# Editing an antibody Fv against a bacterial DUF503 protein

The starting design was an antibody Fv that lay across the helices, strands and loops of a bacterial DUF503 domain-containing protein. All structures and changes in binding described here were computed, and none was checked by experiment.

Target sequence: MVVAVLELTLTFYAESLKDKRSVVKRVLSRARSEFNVSAAEVDELDNPGGAVVAFSSVGSDRRYLEGQIMKLEEFVDRLEIAEIVDAHRELLNL

Starting design: VH: QVQLQQPGAELVKPGASVKLSCKASGYTFTDYDMHWVKQRPGRGLEWIGRIIPKLDLTKYNEKFKSKATLTVDKPSSTAYMQLSSLTSEDSAVYYCARGGRNNINALGYWGQGTTVTVSS VL: QAVVTQESALTTSPGETVTLTCRSSTGDLTEDHPVNWVQEKPDHLFTGLIGGDNERFPGVPARFSGSLIGNKAALTITGAQTEDEAIYFCALKHEKQKVFGGGTKLTVL

Here is the predicted structure of the unmutated complex.
């Protein structure tokens, strides 16, 4: 069993945590709509100007999962909802 | 009102470098990205790159990676683009344009452009 | 590199509705491909018109609207005016870089 993880560090402008949550929800919602992934904000929860979001999926084919998270990162970047300032990718054999 | 002020013209010699300025006013400079664009007659618009002033973080068009260097001076709310090893291919009008905080509303406000002429 | 294609030139008359299009060589444009629209008037006067969410920038007249039509992005001017004579560029992101279209020269006679 292979688990793929993509962690993205995002920056954006928001005047309040409410504005930030709207930005983050759009990123997560768009990603879930295009990809079969679990998605959540996982760090920087109290930072109005940034967030860390993570995505995961499970499968048996390592190459497929690597391709999926590469396409997911490009998709999030292409949306232009937030700026990706760091990306961490991991594939785990369990 | 958002304004991006650029000098009108620069005359430079081949092989030299030039540093173009873009002074921003009417908004919080560190809340928005700054983009740079090249225009030559008959060649349309070329995106050179952008800088995130808050993070001092740059991204370049691959074509311009060895030609352009983007920097900012936060206290003066000024963005800079240095062009190196100038040739006649670098003669163009260069614009700064304000990006969006999250990029989706980018390119709303433009400077008037600096005309760079490279001549011997 | 992606090629972004626009009509070279269009002619319209005051009061008419005109639609400018923008397409990508790499595939169909969808809701997941934000497109910006920019106007160039004489003496290098650039103004942003439409953001990637198809919303007008502040101060842009209501006659300008952005949309998707089939596989292309579109800028529609509903009731064109003589001051709308300009060059119109679209811009989109491909492989982490902004790419401009070639521009459409709109003539209003």
């Amino acid at each position: 069993m292979v688990v793929a993880v993509l962690e993205l560090t995002l920056t954006f402008y928001a005047e309040s945590l409410k504005d930030k949550r709207s930005v983050v929800k759009r990123v997560l919602s768009r990603a879930r709509s295009e990809f079969n992934v679990s998605a959540a904000e996982v760090d920087e929860l109290d930072n109005p100007g940034g967030a860390v979001v993570a995505f995961s999926s499970v499968g048996s084919d390592r190459r497929y999962l690597e391709g999926q998270i590469m396409k997911l990162e490009e998709f999030v970047d292409r949306l232009e909802i937030a700026e990706i300032v760091d990306a961490h990718r991991e594939l785990l054999n369990l | 009102q958002v304004q991006l002020q650029q000098p009108g013209a620069e005359l430079v010699k081949p092989g030299a470098s030039v540093k173009l300025s873009c002074k921003a006013s009417g908004y919080t400079f560190t809340d928005y990205d700054m983009h740079w664009v090249k225009q030559r007659p008959g060649r349309g618009l070329e995106w050179i790159g952008r800088i995130i002033p808050k993070l001092d973080l740059t991204k370049y068009n691959e074509k311009f990676k060895s030609k352009a260097t983007l920097t900012v001076d936060k206290p003066s709310s000024t963005a800079y683009m240095q062009l190196s090893s100038l040739t006649s291919e670098d003669s163009a009008v260069y614009y700064c344009a304000r990006g969006g905080r999250n990029n989706i509303n980018a390119l709303g406000y433009w400077g008037q452009g600096t005309t760079v002429t490279v001549s011997s | 590199q992606a090629v972004v294609t626009q009509e070279s030139a269009l002619t319209t008359s005051p009061g008419e509705t005109v639609t400018l299009t923008c397409r990508s060589s790499t595939g169909d444009l969808t809701e997941d491909h934000p497109v910006n629209w920019v106007q160039e008037k004489p003496d290098h006067l650039f103004t942003g018109l439409i953001g990637g969410d198809n919303e007008r920038f502040p101060g842009v007249p209501a006659r300008f609207s952005g949309s998707l039509i089939g596989n292309k992005a579109a800028l529609t001017i509903t009731g064109a005016q003589t001051e709308d004579e300009a060059i119109y560029f679209c811009a989109l992101k491909h492989e982490k870089q902004k790419v401009f279209g070639g521009g459409t020269k709109l003539t209003v006679l």

Numbering runs sequentially along each chain. Antibody residues are labelled heavy or light, and unlabelled residues belong to the target.

The heavy chain covered Thr11, Tyr13 and Val85, with heavy Arg50 and heavy Lys59 forming salt bridges to Glu83. Light Asp32 paired with Arg30, while light Lys93, light Lys96 and light Lys98 met Asp77, Glu73 and Glu80, respectively. This was the first working design, and each step was compared with the working design of the time.

## Step 1: light Asp32Tyr + light Lys93Asn

Computed binding went down sharply. The edits removed the charges that paired with Arg30 and Asp77, a plausible cause, although the variant could not be placed reliably on the target.

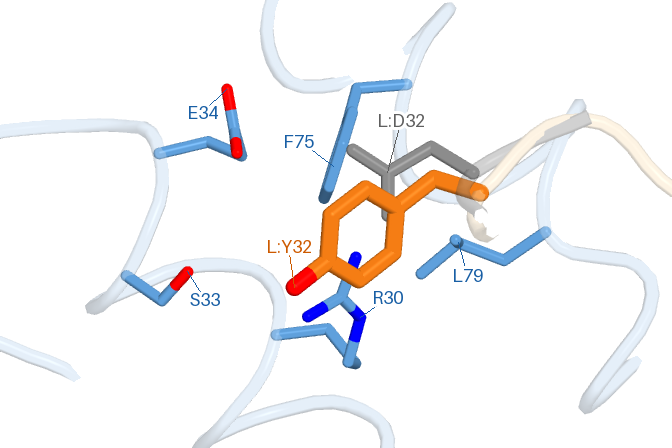
Light Asp32Tyr overlaid on the earlier pose, with the old side chain gray, the new one orange and target residues, including Arg30 and Phe75, blue. These views use one predicted model apiece and draw its polar contacts as dashes; only those that persist from model to model count as bonds in the text.

## Step 2: heavy Leu55Tyr + heavy Asn103Asp

This pair was much less likely to bind, by the model. Heavy Leu55 had rested on Thr11, and heavy Asn103 on Glu80. The new contacts were uncertain, but an aspartate beside Glu80 may have been repelled.

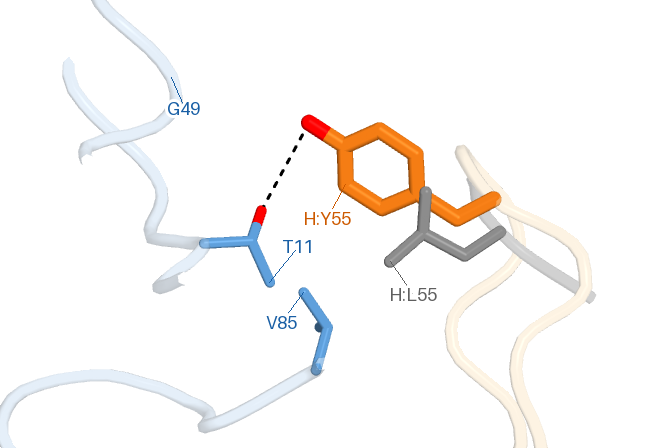
Heavy Leu55Tyr near Thr11, Gly49 and Val85.

## Step 3: heavy Ile104Val + light Lys93Tyr

Predicted binding fell. Heavy Ile104 had shared a backbone hydrogen bond with Glu80, which valine could in principle keep, whereas tyrosine could not replace the salt bridge from light Lys93 to Asp77. No dependable structure emerged to test that reading.

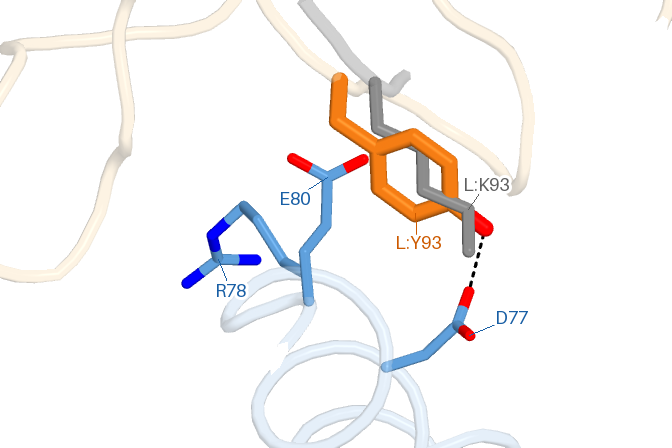
Light Lys93Tyr beside Asp77, Arg78 and Glu80.

## Step 4: heavy Leu55Ile

Computed binding held level, and the edit was not kept. The side chain traded contact with Thr11 for Val85, and heavy Ile104 lost its backbone bond to Glu80. Either aliphatic shape seemed acceptable here.

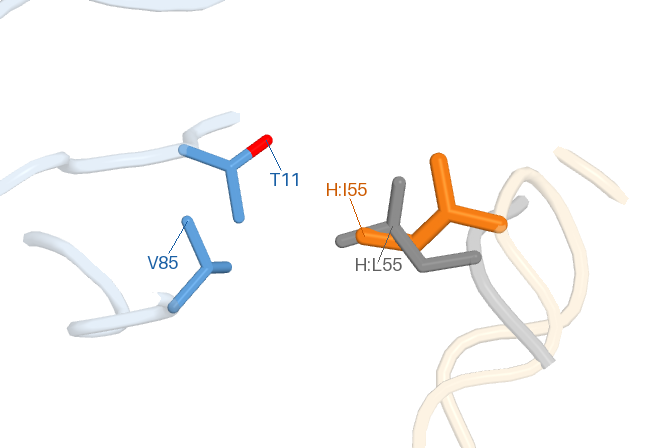
Heavy Leu55Ile with Thr11 and Val85.

## Step 5: heavy Arg101Gly + light Pro34Leu

The model rated binding far less likely. Heavy Arg101 had lain against Tyr13, and light Pro34 against Leu79. Both edits could have loosened their loops, but the variant's position was too uncertain to tell.

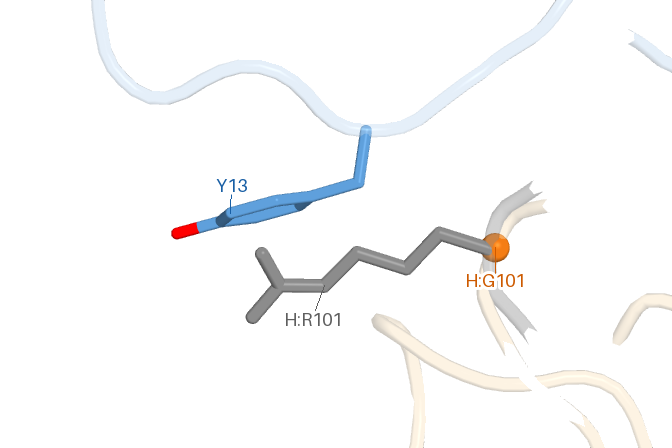
Heavy Arg101Gly near Tyr13, overlaid on the earlier pose.

## Step 6: heavy Asn103Tyr + light Lys98His

Computed binding dropped steeply. Both original residues had touched Glu80, the lysine through a salt bridge. A bulky ring and a mostly neutral histidine may have suited that acid poorly, though no trustworthy pose was found.

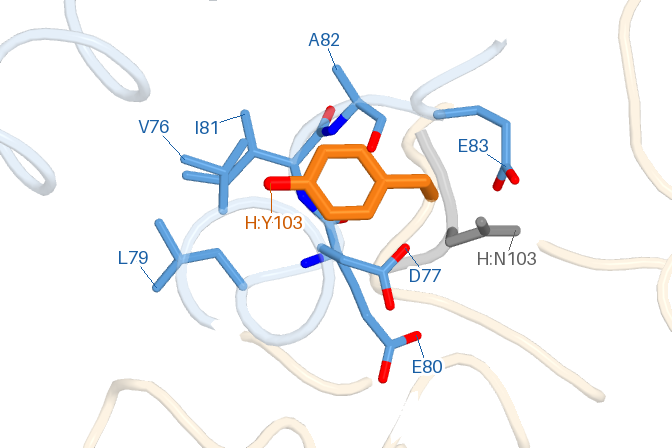
Heavy Asn103Tyr overlaid on the earlier pose, near Asp77, Glu80 and Glu83.

## Step 7: heavy Arg101Gly + light His33Tyr

Binding went down in the prediction. Glycine removed the side chain that met Tyr13, while tyrosine enlarged the ring that had leaned on Arg78. With the new arrangement unresolved, neither edit could be singled out.

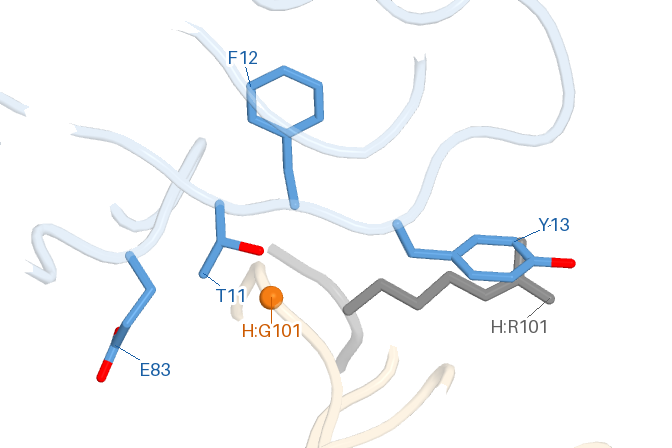
Heavy Arg101Gly with Thr11, Phe12, Tyr13 and Glu83.

## Step 8: heavy Arg101Ser + light Lys96Leu

The variant was about as likely to bind, by the model, so the start remained the working design. Heavy Ser101 only grazed Tyr13. Light Leu96 gave up the Glu73 salt bridge but settled against Glu74 and Asp77, so new packing may have offset the losses.

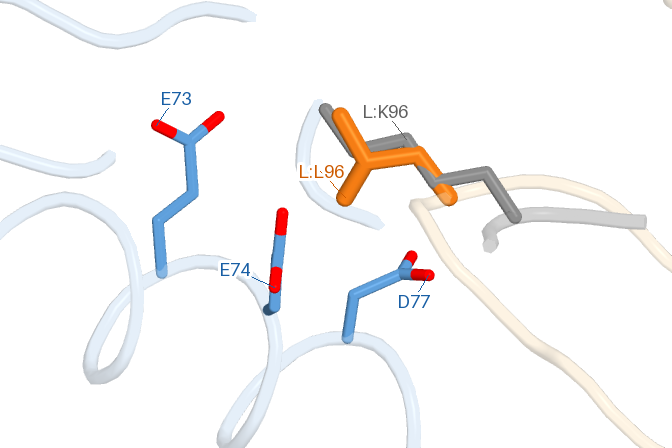
Light Lys96Leu beside Glu73, Glu74 and Asp77.

## Step 9: light Lys96Tyr

Computed binding went up, and this became the working design. In place of the salt bridge, tyrosine hydrogen-bonded to Glu73, lay against Glu73, Asp77 and Ile84, and made a backbone hydrogen bond with Asp77. A broad ring with a polar tip apparently suited this acidic patch, even though heavy Lys59 lost its bridge to Glu83.

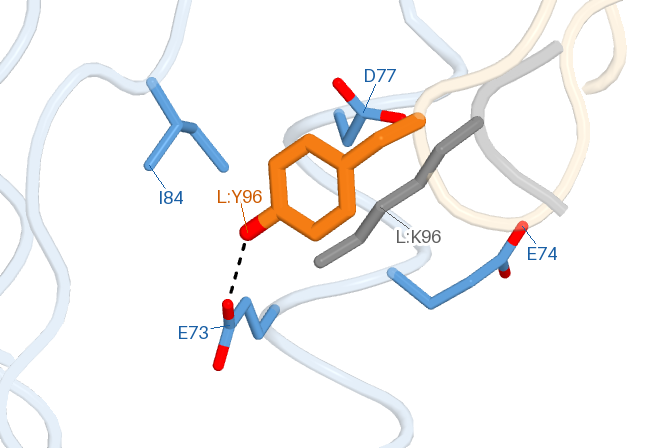
Light Lys96Tyr among Glu73, Glu74, Asp77 and Ile84.

## Step 10: heavy Tyr32Met + light Asp32Glu

The model found this pair more likely to bind, and both edits were carried forward. Heavy Tyr32 had made no consistent contact, whereas the flexible methionine reached Tyr13. Light Glu32 kept the Arg30 bridge without sitting close to the like-charged Glu34, but lost a backbone bond with Arg78. Either edit could have supplied the gain.

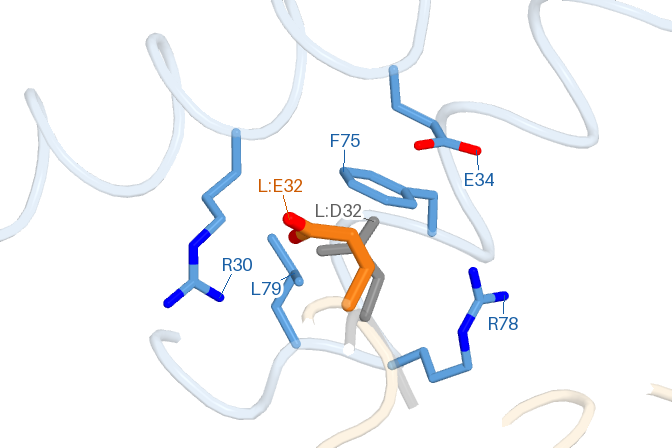
Light Asp32Glu near Arg30, Glu34, Phe75 and Arg78.

## Step 11: heavy Ile104Pro + light Glu32Asp

Predicted binding rose, and the working design took both edits. Proline, which has no backbone NH, lost the hydrogen bond to Glu80 and the contacts with Ile81 and Ala82, but still touched Glu83. Neighbouring heavy Asn103 gained a hydrogen bond to Glu80, perhaps because the loop was held in a more suitable shape. The restored light Asp32 touched Leu79 and again sat near Glu34.

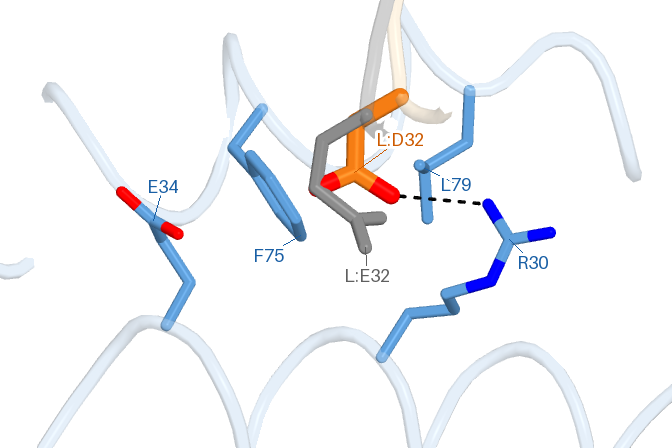
Light Glu32Asp with Arg30, Glu34, Phe75 and Leu79.

## Step 12: heavy Ile52Val + light Leu92Ile

A large fall in computed binding followed. Heavy Ile52 had pressed on Thr11 and Glu83, which the shorter valine scarcely reached, and heavy Lys54 and heavy Leu55 also lost their packing against Thr11. Light position 92 only brushed Glu80 before and after, so the heavy edit seemed the likelier cause.

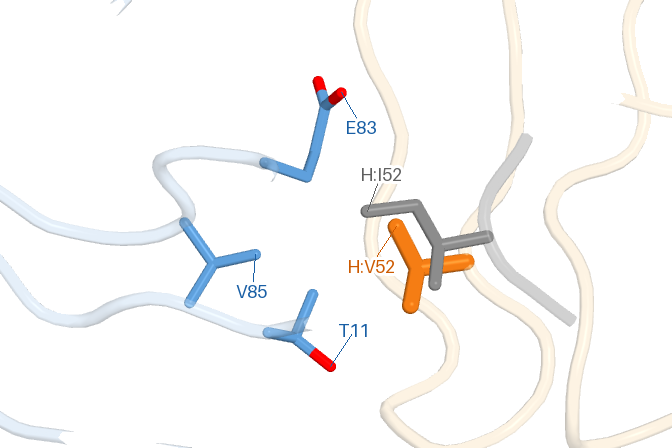
Heavy Ile52Val near Thr11, Glu83 and Val85.

## Step 13: heavy Asp33Lys + light Glu31Gln

By the model, binding became much less likely. Heavy Lys33 turned a like-charge encounter with Glu83 into a salt bridge, and light Gln31 turned a faint contact with Arg30 into a backbone hydrogen bond. However, heavy Ile52 and heavy Lys54 lost their hold on Thr11, which may have outweighed those gains.

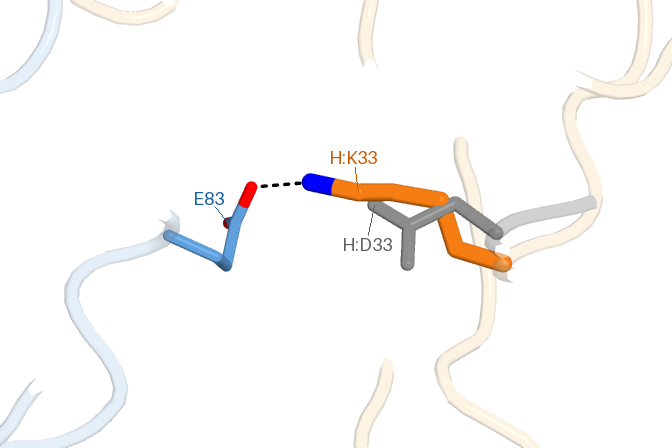
Heavy Asp33Lys beside Glu83.

## Step 14: heavy Arg50Lys + light Asp32Thr

Computed binding hardly moved, and the working design stayed. Heavy Lys50 preserved the Glu83 bridge, while light Thr32 kept contact with Phe75 and Leu79 but lost the Arg30 bridge. A renewed pairing of heavy Lys59 with Glu83 may have compensated.

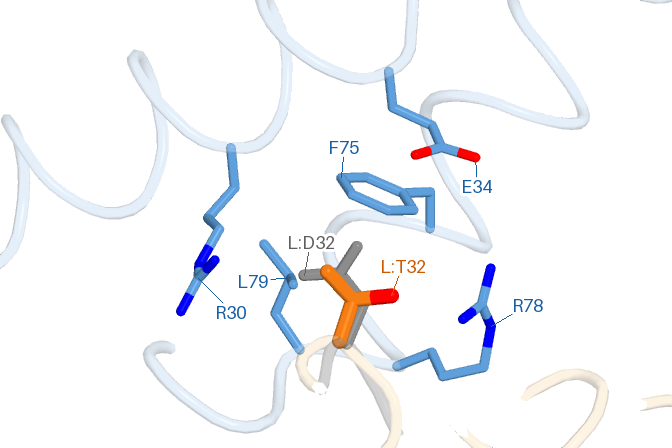
Light Asp32Thr near Arg30, Glu34, Phe75 and Leu79.

## Step 15: heavy Asp33Met

The prediction was essentially unchanged, and the edit was set aside. Methionine touched Glu83 without the aspartate's like charge, but heavy Ile52 and heavy Pro104 lost their packing there, possibly cancelling the benefit.

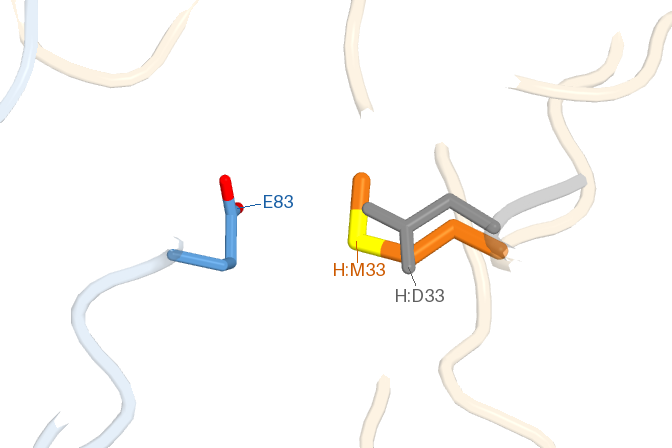
Heavy Asp33Met beside Glu83.

## Step 16: heavy Leu57Ile

Modelled binding stayed about the same, so leucine was retained. Both isomers rested on Val85, consistent with a hydrophobic contact that tolerated either branching pattern.

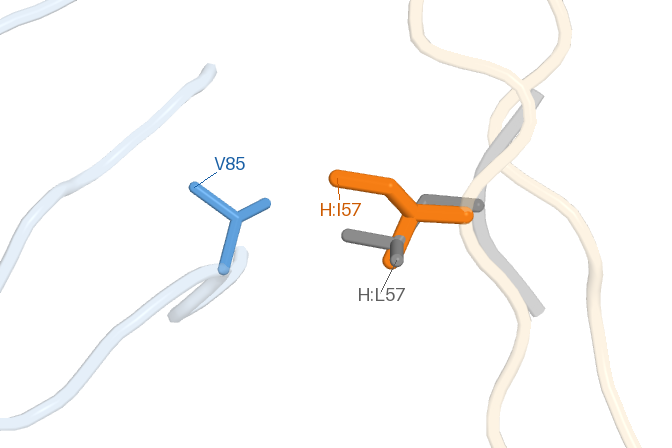
Heavy Leu57Ile next to Val85.

## Step 17: heavy Leu55Asp + heavy Pro104Arg

Computed binding declined greatly. Heavy Leu55 had covered Thr11 and Val85, and heavy Pro104 had met Glu83, but neither charged replacement held a stable contact. Heavy Ile52 and heavy Lys54 also stopped packing against Thr11, suggesting a wider loosening.

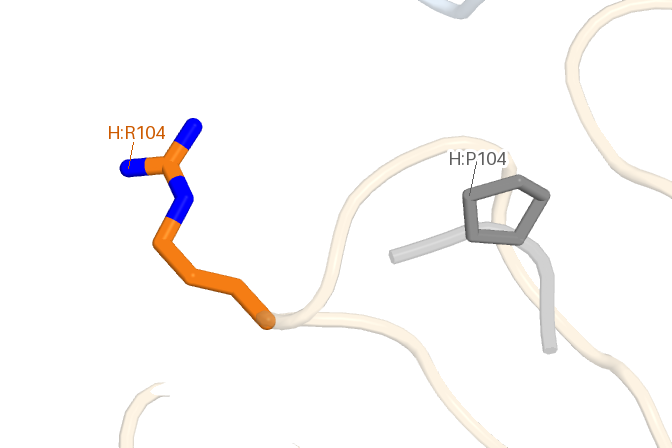
Heavy Pro104Arg with the old binder overlaid on the new pose and no target residue close enough to draw.

## The final design

The best design came from step 11 and carried heavy Tyr32Met + heavy Ile104Pro + light Lys96Tyr. By the model, it was far more likely to bind than the start, and its interface was predicted with confidence.

Final design: VH: QVQLQQPGAELVKPGASVKLSCKASGYTFTDMDMHWVKQRPGRGLEWIGRIIPKLDLTKYNEKFKSKATLTVDKPSSTAYMQLSSLTSEDSAVYYCARGGRNNPNALGYWGQGTTVTVSS VL: QAVVTQESALTTSPGETVTLTCRSSTGDLTEDHPVNWVQEKPDHLFTGLIGGDNERFPGVPARFSGSLIGNKAALTITGAQTEDEAIYFCALKHEYQKVFGGGTKLTVL

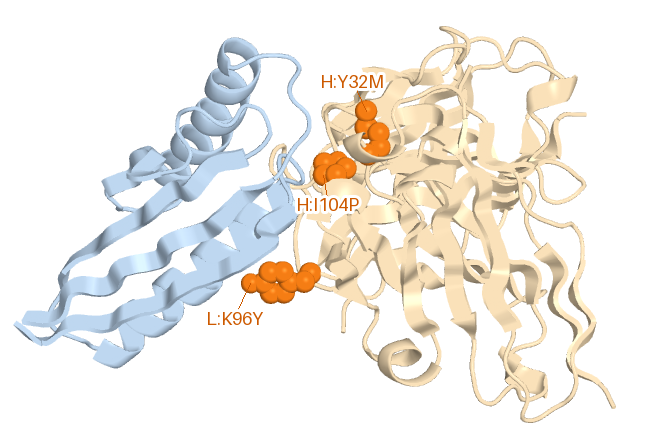
The final complex, with the target pale blue, the binder pale orange and side chains that differ from the start as orange spheres.

## What this target wants from a binder

Against Glu73, Glu74 and Asp77, the predictions favored tyrosine at light 96 over lysine or leucine, the only gain traced to a single edit. They also favored methionine at heavy 32 beside Tyr13 and proline at heavy 104 beside Glu83, although each arrived with a partner edit.

Around Thr11 and Val85, the favored arrangement was isoleucine at heavy 52, a hydrogen-bonding lysine at heavy 54, and leucine or isoleucine at heavy 55 and heavy 57. Elsewhere it kept positive charges at heavy 50 for Glu83 and light 93 for Asp77, with a neutral amide at heavy 103 for Glu80. At light 32, aspartate, glutamate and threonine all appeared compatible with packing against Phe75.

The predictions argued against variants that shed several Thr11 contacts at once, even when they gained a salt bridge. They also disfavored pairs of edits that removed the charge of light Lys93 or light Lys98, put an acid or a large ring at heavy 103, placed glycine at heavy 101, or made heavy 55 and heavy 104 charged, though none of those edits was tested alone.